# A Helical Minibinder Against the Methyltransferase TrmO

The target was TrmO, a bacterial tRNA (N6-threonylcarbamoyladenosine(37)-N6)-methyltransferase. The site combined strand residues with neighbouring loops, and the binder was a helical protein of 71 residues. All structures and binding effects described here were computed, and experiments might show something different.

Target sequence: MTFTPIGHVRGGRKEATKDGWGNNRSRIELDSNRFEADALLGIDALSHIEVIFYFHLHTDEPTETRARHPRDREDWPKVGIFAQRGRMRPNRIGLSTCRVVKVEGMVIEVEGLDAVDGTLVLDIKPVWKGNEPRGEIREPDWAREIMSNYW

Starting binder: MNLTPEQSEAIDEMAAILREYAGGNLSLEAGFMADDWTEEQSDEFHAVYEKLIFKLGMTLEEIIAAVKERA

Predicted complex (target, then binder):
Amino acid sequence: MTFTPIGHVRGGRKEATKDGWGNNRSRIELDSNRFEADALLGIDALSHIEVIFYFHLHTDEPTETRARHPRDREDWPKVGIFAQRGRMRPNRIGLSTCRVVKVEGMVIEVEGLDAVDGTLVLDIKPVWKGNEPRGEIREPDWAREIMSNYW
Amino acid sequence: MNLTPEQSEAIDEMAAILREYAGGNLSLEAGFMADDWTEEQSDEFHAVYEKLIFKLGMTLEEIIAAVKERA
């Protein structure tokens, strides 16, 4: 199985730093050999999109397939990789919700995308209220703590 | 690795960029993470990378391996 990227991220950070992603400005540029601007028709009516991306850095380092302490904090329990959101995961797939700032041609300018410059984009989906989690969301305290400064 | 002539030429271009701008470090990460390149140098690197991915249909892993073989 292989995926052909639909585009890539340009601008924003060059390194995957831990926190402060909420005001990161970047752009998603579609592959002009496969798409035209009409692939993005309707995006400007959305406040947010979901971006599915592939982490292109550190490809010669092993990915995590086991349990570990989140951020190496020994005071937090070991949890499996699928209970965490780290980039060094088995298929290196990221999933991030970000704000649509502007659409021009085949380019989407976004804010709060926690993908670095050069990241390969696999897919984009709209955020609709109907797709929000239904019911009360439960999470461990350490997850709330990690996310307290993330955006 | 069996590259088309166009793929092989573009890999040679990438290797040349890395030899010149990254001190011979034949790693794409040197280009992606460069913080001391001029805008022109960065644009040149990204243009070749984009060609390899989008126009020539190579996977990231294939590009990494092919560039390393030019060492």
């Amino acid at each position: 199985m292989t995926f052909t990227p639909i585009g890539h991220v340009r601008g924003g950070r060059k390194e995957a730093t831990k926190d402060g992603w909420g005001n990161n400005r970047s752009r998603i540029e579609l592959d002009s050999n496969r798409f035209e601007a009409d692939a993005l028709l309707g995006i400007d009516a959305l406040s947010h999109i979901e971006v599915i991306f592939y982490f292109h850095l550190h490809t010669d380092e092993p990915t995590e397939t086991r349990a570990r302490h989140p951020r190496d904090r020994e005071d937090w329990p070991k949890v499996g990789i699928f209970a965490q959101r780290g980039r060094m995961r088995p298929n290196r797939i990221g999933l991030s919700t970000c704000r649509v700032v502007k659409v021009e041609g085949m380019v989407i300018e976004v804010e709060g995308l926690d993908a670095v410059d050069g990241t390969l984009v696999l897919d984009i989906k709209p955020v609709w209220k109907g797709n929000e989690p239904r019911g009360e969301i439960r999470e461990p305290d350490w997850a709330r703590e990690i996310m307290s400064n993330y955006w | 690795m069996n590259l088309t002539p166009e793929q092989s030429e573009a890999i040679d271009e990438m290797a040349a960029i890395l030899r010149e701008y990254a001190g011979g470090n034949l790693s794409l990460e040197a280009g992606f993470m460069a913080d001391d390149w001029t805008e022109e140098q960065s644009d040149e690197f990204h243009a070749v990378y984009e060609k390899l991915i989008f126009k020539l249909g190579m996977t990231l892993e294939e590009i990494i391996a092919a560039v390393k073989e030019r060492a």

On the target, the strands presented Gly7, His8, Arg10, Tyr54, Gly118 and Leu120, while the loops supplied Lys14, Glu15, Asp117 and the stretch from His56 to Thr59. The starting binder laid helix 2 against Leu57, helix 3 across the strands and helix 4 beside Tyr54 and Thr59.

Each mutant was made from the best design so far, called the template, and compared with it. Mutations were always in the binder.

## 1. Position 29

Lysine in place of Glu29 left predicted binding essentially unchanged, and the starting design remained the template. The glutamate, on helix 2, had packed against target Leu57 and hydrogen-bonded to the His58 backbone, close to the like-charged Asp60. Lysine bonded to the Leu57 backbone instead and formed salt bridges with target Asp60 and Glu61, for no net benefit.

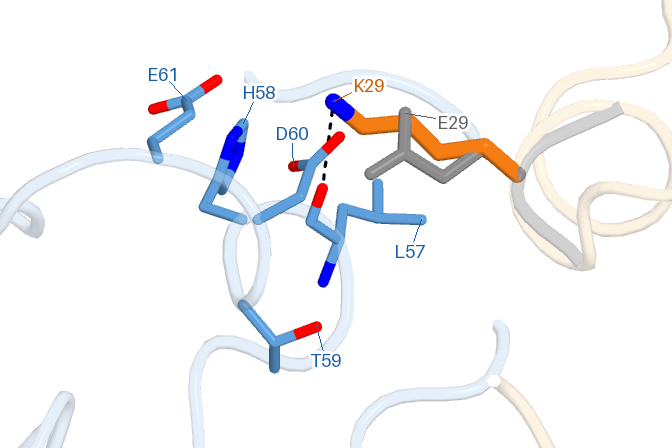
Lysine (orange) in place of Glu29 (gray), with target Leu57, His58, Asp60 and Glu61 in blue. Here and below, any dashes link polar atoms that lie close in one sampled model; only those that persist from model to model count as bonds in the text.

## 2. Positions 54, 55 and 64

With leucine in place of Phe54, glutamine in place of Lys55 and phenylalanine in place of Ile64, predicted affinity fell sharply. On helix 3, Phe54 had covered target Pro5, Gly7, His8 and Asp31, whereas Lys55 only grazed Asn33. Ile64, on helix 4, had rested on target Thr59. The mutant could not be placed reliably; loss of the broad aromatic contact was a plausible but unisolated cause.

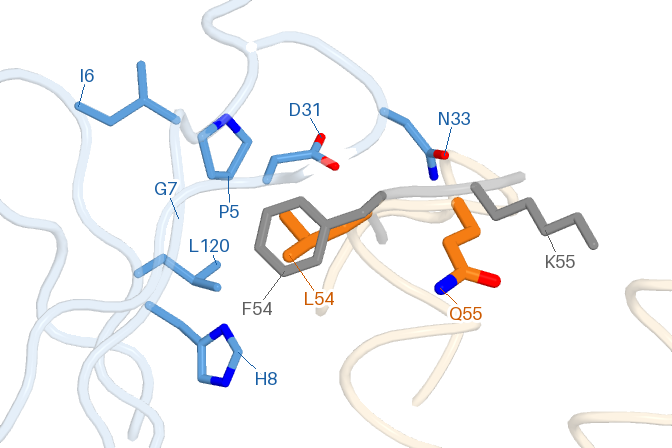
Leucine in place of Phe54 and glutamine in place of Lys55, near target Pro5, His8 and Asn33.

## 3. Position 29

Aspartate in place of Glu29 improved predicted binding and entered the template. It kept glutamate's contacts with target Leu57 and His58 and still lay near Asp60. Binder Met33 gained packing against His58, while Ile64 loosened from target Thr59. The shorter side chain may have let helix 2 settle closer to this loop.

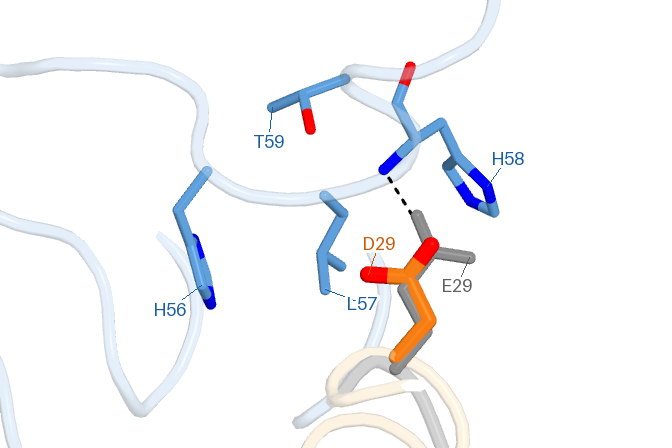
Aspartate in place of Glu29, beside target Leu57 and His58.

## 4. Position 64

Proline in place of Ile64 reduced predicted binding. The isoleucine now only brushed target Thr59, yet the mutant had no dependable pose. Proline lacks a backbone amide hydrogen and probably disturbed helix 4.

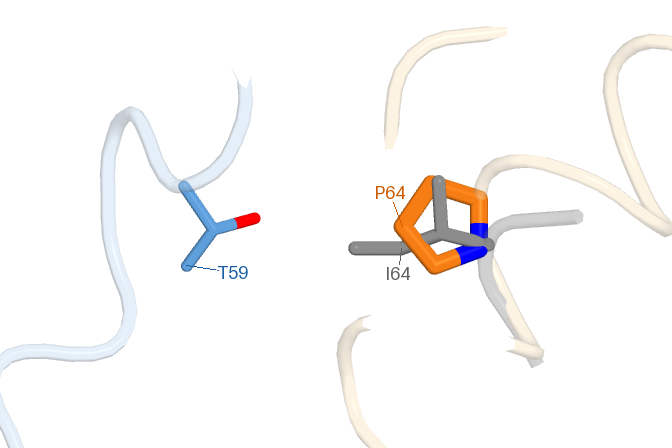
Proline in place of Ile64, near target Thr59.

## 5. Position 34

Serine in place of Ala34 lowered predicted affinity. This loop alanine made only marginal contact with target Lys14, and the mutant's placement was uncertain, so the contacts did not explain the loss.

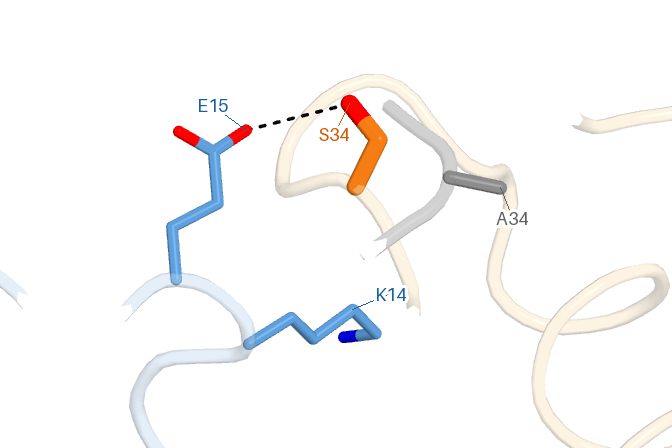
Serine in place of Ala34, near target Lys14 and Glu15.

## 6. Position 50

With valine in place of Glu50, predicted affinity rose, and the mutant became the template. This helix 3 position kept its packing against target His8 but gave up a salt bridge to Arg10. Binder Asp43 paired with that arginine instead, and Phe32 gained contact with target Gly118. A compact nonpolar group apparently suited His8, with the charge supplied from elsewhere.

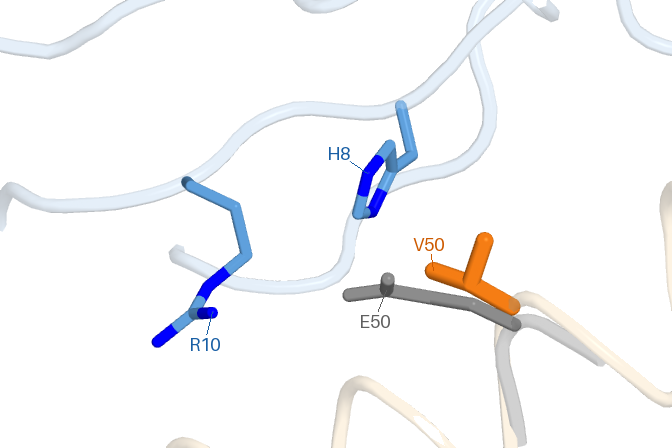
Valine in place of Glu50, with target His8 and Arg10.

## 7. Positions 32, 33 and 43

Tyrosine in place of Phe32, arginine in place of Met33 and histidine in place of Asp43 greatly reduced predicted binding. On helix 2, Phe32 had lain against target His56, Leu57 and Gly118, and Met33 against Glu15, Leu57 and His58. No convincing complex emerged. Added polarity around Leu57 or loss of the salt bridge to target Arg10 could each have contributed.

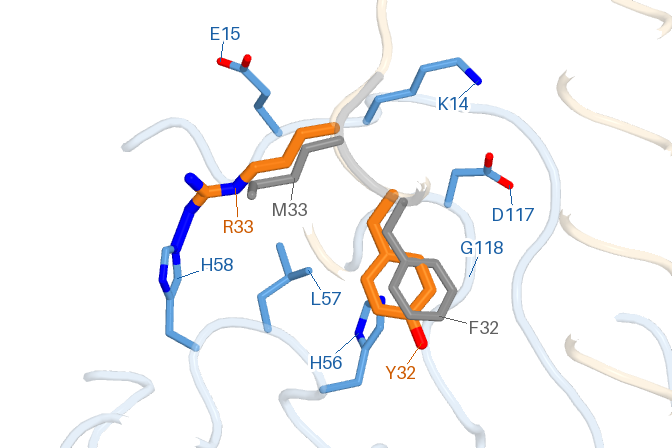
Tyrosine in place of Phe32 and arginine in place of Met33, near target Glu15, His56 and Leu57.

## 8. Position 42

Histidine in place of Ser42 made little difference to predicted binding and was not retained. The serine, on helix 3, had scarcely reached target Arg10 and Lys14. Histidine packed against Lys14 but, being mostly neutral, presumably offered these cations little attraction.

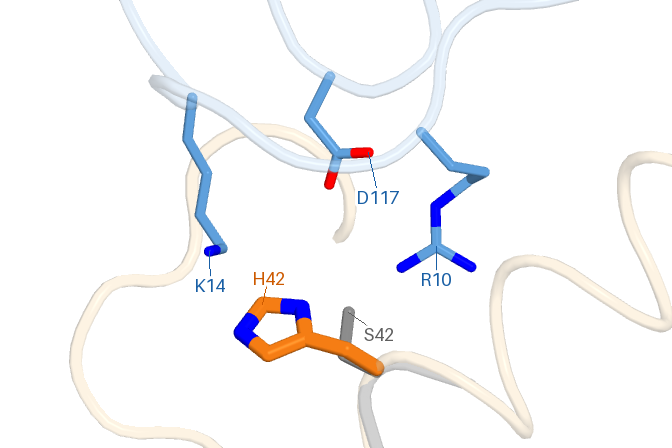
Histidine in place of Ser42, near target Arg10 and Lys14.

## 9. Position 54

Aspartate in place of Phe54 caused a steep fall in predicted affinity. No reliable pose was found. A small anion was unlikely to replace the ring's packing over target Pro5, Gly7 and His8, and it may have been repelled by target Asp31.

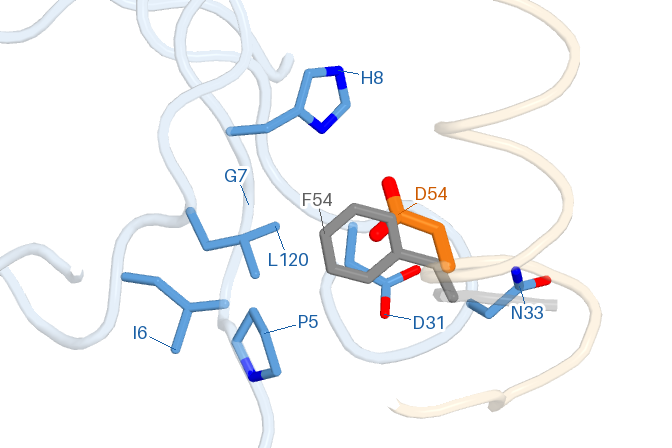
Aspartate in place of Phe54, with target Pro5, Gly7, His8 and Asp31.

## 10. Position 33

With aspartate in place of Met33, predicted binding was severely reduced. The bound arrangement was uncertain, but the mutation probably removed nonpolar packing against target Leu57 and His58 while bringing a negative charge toward Glu15.

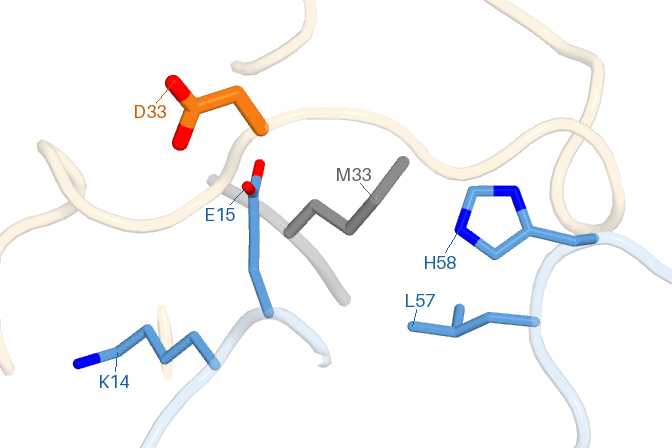
Aspartate in place of Met33, near target Glu15, Leu57 and His58.

## 11. Position 33

Asparagine in place of Met33 also lowered predicted affinity sharply and gave no trustworthy pose. Since asparagine is neutral and similar in size to aspartate, charge alone could not explain both results. Methionine's length and nonpolar surface were the likelier requirements.

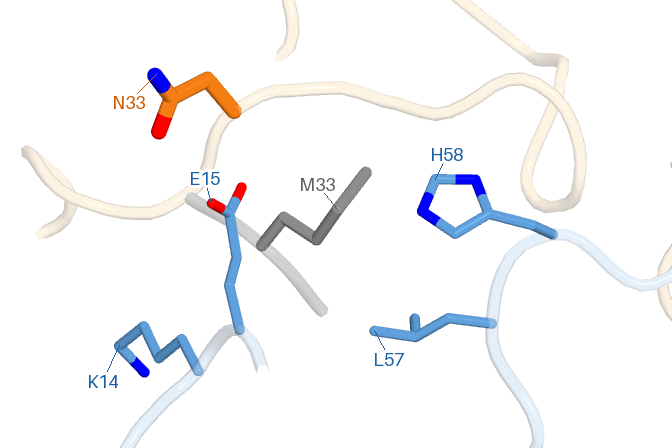
Asparagine in place of Met33, laid onto the template's pose near target Glu15, Leu57 and His58.

## 12. Positions 29, 33 and 60

This mutant carried serine in place of Asp29, alanine in place of Met33 and glutamine in place of Leu60. Predicted affinity fell far below the template's, with no well-defined complex. Two side chains facing target Leu57 had shrunk, and the helix 4 leucine that had met target Tyr54 and His56 had become polar. Their effects could not be separated.

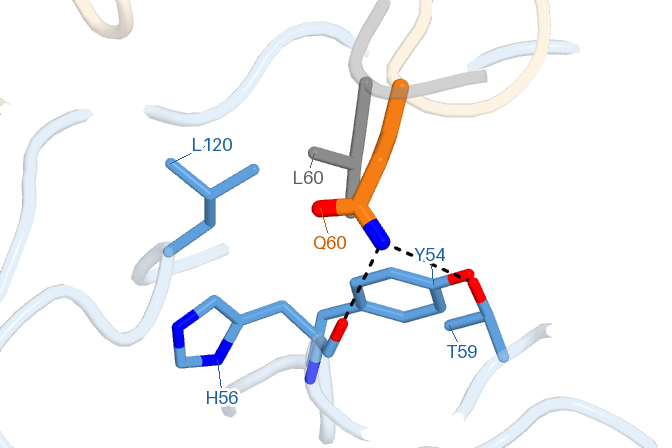
Glutamine in place of Leu60, near target Tyr54, His56 and Leu120.

## 13. Position 42

Aspartate in place of Ser42 raised predicted affinity and was carried forward. Where serine had made only glancing contact, the carboxylate formed salt bridges with target Arg10 and Lys14, and binder His46 gained a hydrogen bond to Arg10. These attractions apparently outweighed the nearby negative charge of target Asp117. Comparison with histidine suggested that charge mattered more than bulk here.

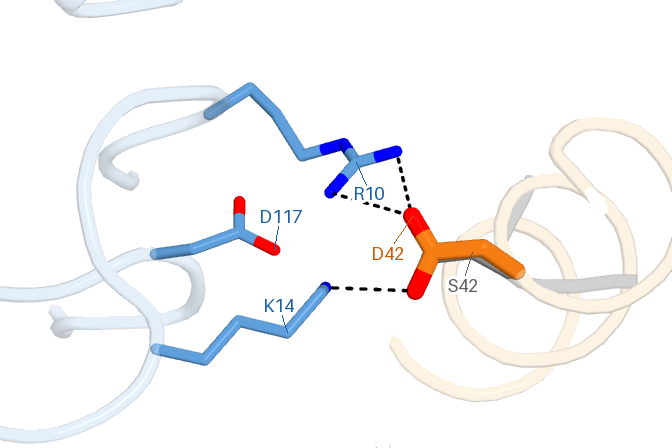
Aspartate in place of Ser42, with target Arg10, Lys14 and Asp117.

## 14. Positions 35, 63 and 64

Glutamate in place of Asp35, valine in place of Ile63 and lysine in place of Ile64 together improved predicted binding, and all joined the template. Glu35 reached from its loop to target Lys14, which aspartate had not steadily touched. Lys64 turned a faint contact into hydrogen bonds with target Thr59 and the His56 backbone, while position 63 stayed clear of the target.

Elsewhere, binder Tyr49 bonded to the backbone of target Gly118, and Phe54 and Leu60 gained packing against target Leu120. No single mutation could be credited.

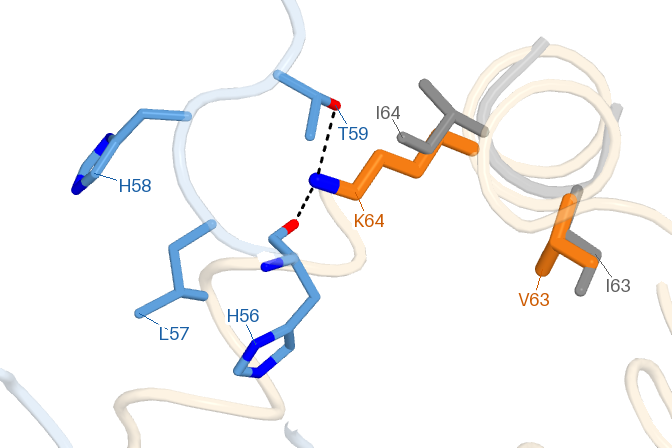
Lysine in place of Ile64 and valine in place of Ile63, with target His56 and Thr59.

## 15. Positions 2, 33 and 46

With glutamate in place of Asn2, alanine in place of Met33 and tyrosine in place of His46, predicted binding was greatly reduced. Loop position 2 made no steady target contact in either form. Ala33 lost the packing against target Leu57 and His58 and hardly reached Glu15. On helix 3, Tyr46 lay against target Arg10, Asp117 and Gly118 but lacked histidine's hydrogen bond to Asp117, and binder Phe32 and Tyr49 lost their Gly118 contacts. Earlier single mutants made the missing methionine a likely contributor.

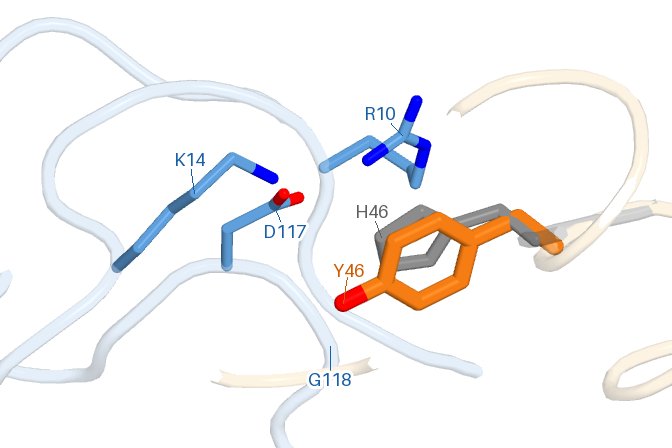
Tyrosine in place of His46, near target Arg10, Asp117 and Gly118.

## 16. Positions 34, 35 and 46

Glutamate in place of Ala34, threonine in place of Glu35 and glutamine in place of His46 lowered predicted affinity. Glutamine preserved histidine's contacts with target Arg10 and Asp117, and position 34 remained peripheral. Thr35 gave up most of the contact with target Lys14, a possible cause that was not tested alone.

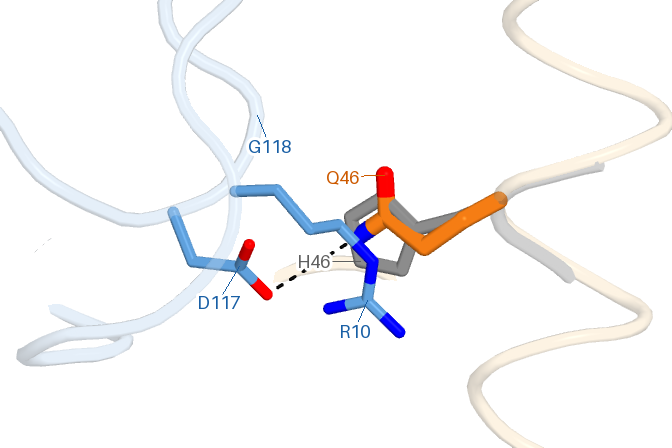
Glutamine in place of His46, beside target Arg10 and Asp117.

## 17. Position 29

With glutamate in place of Asp29, predicted affinity fell. Contacts with target Leu57 and His58 persisted, but the longer side chain approached the like-charged Asp60. Binder Tyr49 also lost its bond to target Gly118, and Leu60 its packing against Leu120, suggesting that one extra methylene shifted the wider interface.

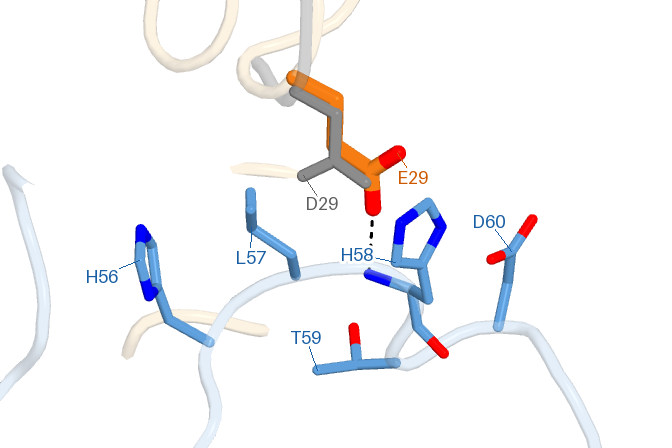
Glutamate in place of Asp29, with target Leu57, His58 and Asp60.

## 18. Positions 32, 34 and 49

Valine in place of Phe32, proline in place of Ala34 and valine in place of Tyr49 brought a large drop in predicted affinity. The mutant could not be positioned with confidence. Both aromatic residues had reached target Gly118, which valines probably could not, and proline may have strained the loop.

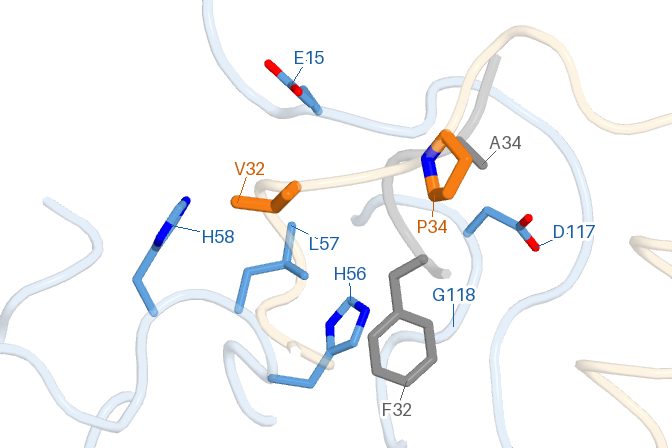
Valine in place of Phe32 and proline in place of Ala34, laid onto the template's pose near target His56, Leu57 and Gly118.

## 19. Position 54

Tyrosine in place of Phe54 strongly reduced predicted binding. The new residue hydrogen-bonded to target Gly7 and His8 but no longer packed against Pro5 or Leu120. Accommodating the hydroxyl may have displaced the ring, and the new bonds apparently did not repay the lost packing and the cost of shedding water.

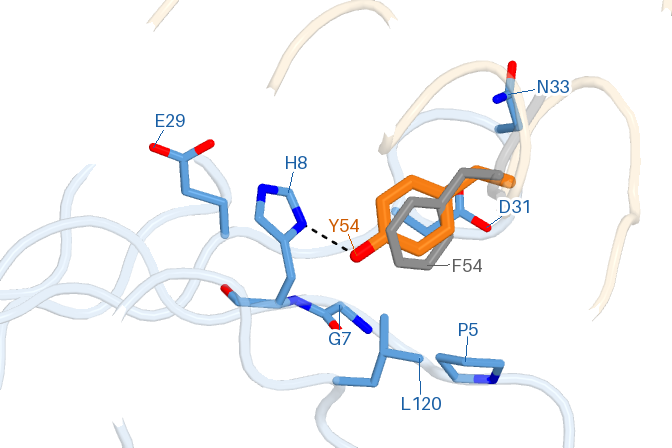
Tyrosine in place of Phe54, with target Pro5, Gly7, His8 and Leu120.

## The final design and the target's preferences

Mutant 14 was the best design, with predicted binding far better than that of the starting binder. It had acquired Asp29, Glu35, Asp42, Val50, Val63 and Lys64.

Final binder: MNLTPEQSEAIDEMAAILREYAGGNLSLDAGFMAEDWTEEQDDEFHAVYVKLIFKLGMTLEEVKAAVKERA

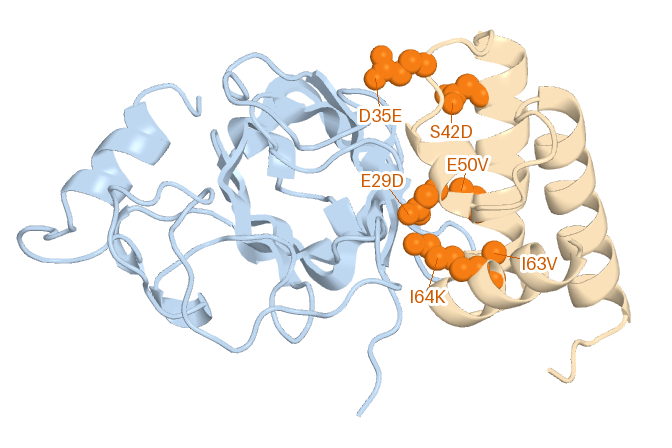
The final complex, with the target pale blue, the binder pale orange and side chains that differ from the start as orange spheres.

The predictions favored an interface carried by nonpolar binder side chains: phenylalanine at 54 over target Pro5, Gly7, His8 and Leu120, and methionine at 33 against target Leu57 and His58. Binder Phe32 and Leu60 extended this packing, and His46 and Tyr49 added hydrogen bonds, although these four were mutated only in combinations.

Around that core, the predictions preferred a short acid at 29, a compact nonpolar residue at 50 and a carboxylate at 42 facing target Arg10 and Lys14. Long polar side chains at 35 and 64 were favored as part of a joint change.

The changes to avoid, by the same predictions, were short polar residues at 33, an acid or an added hydroxyl at 54, serine at 34 and proline at 64. New salt bridges or hydrogen bonds did not by themselves ensure higher predicted affinity, and the favored mutants all kept the nonpolar core in place.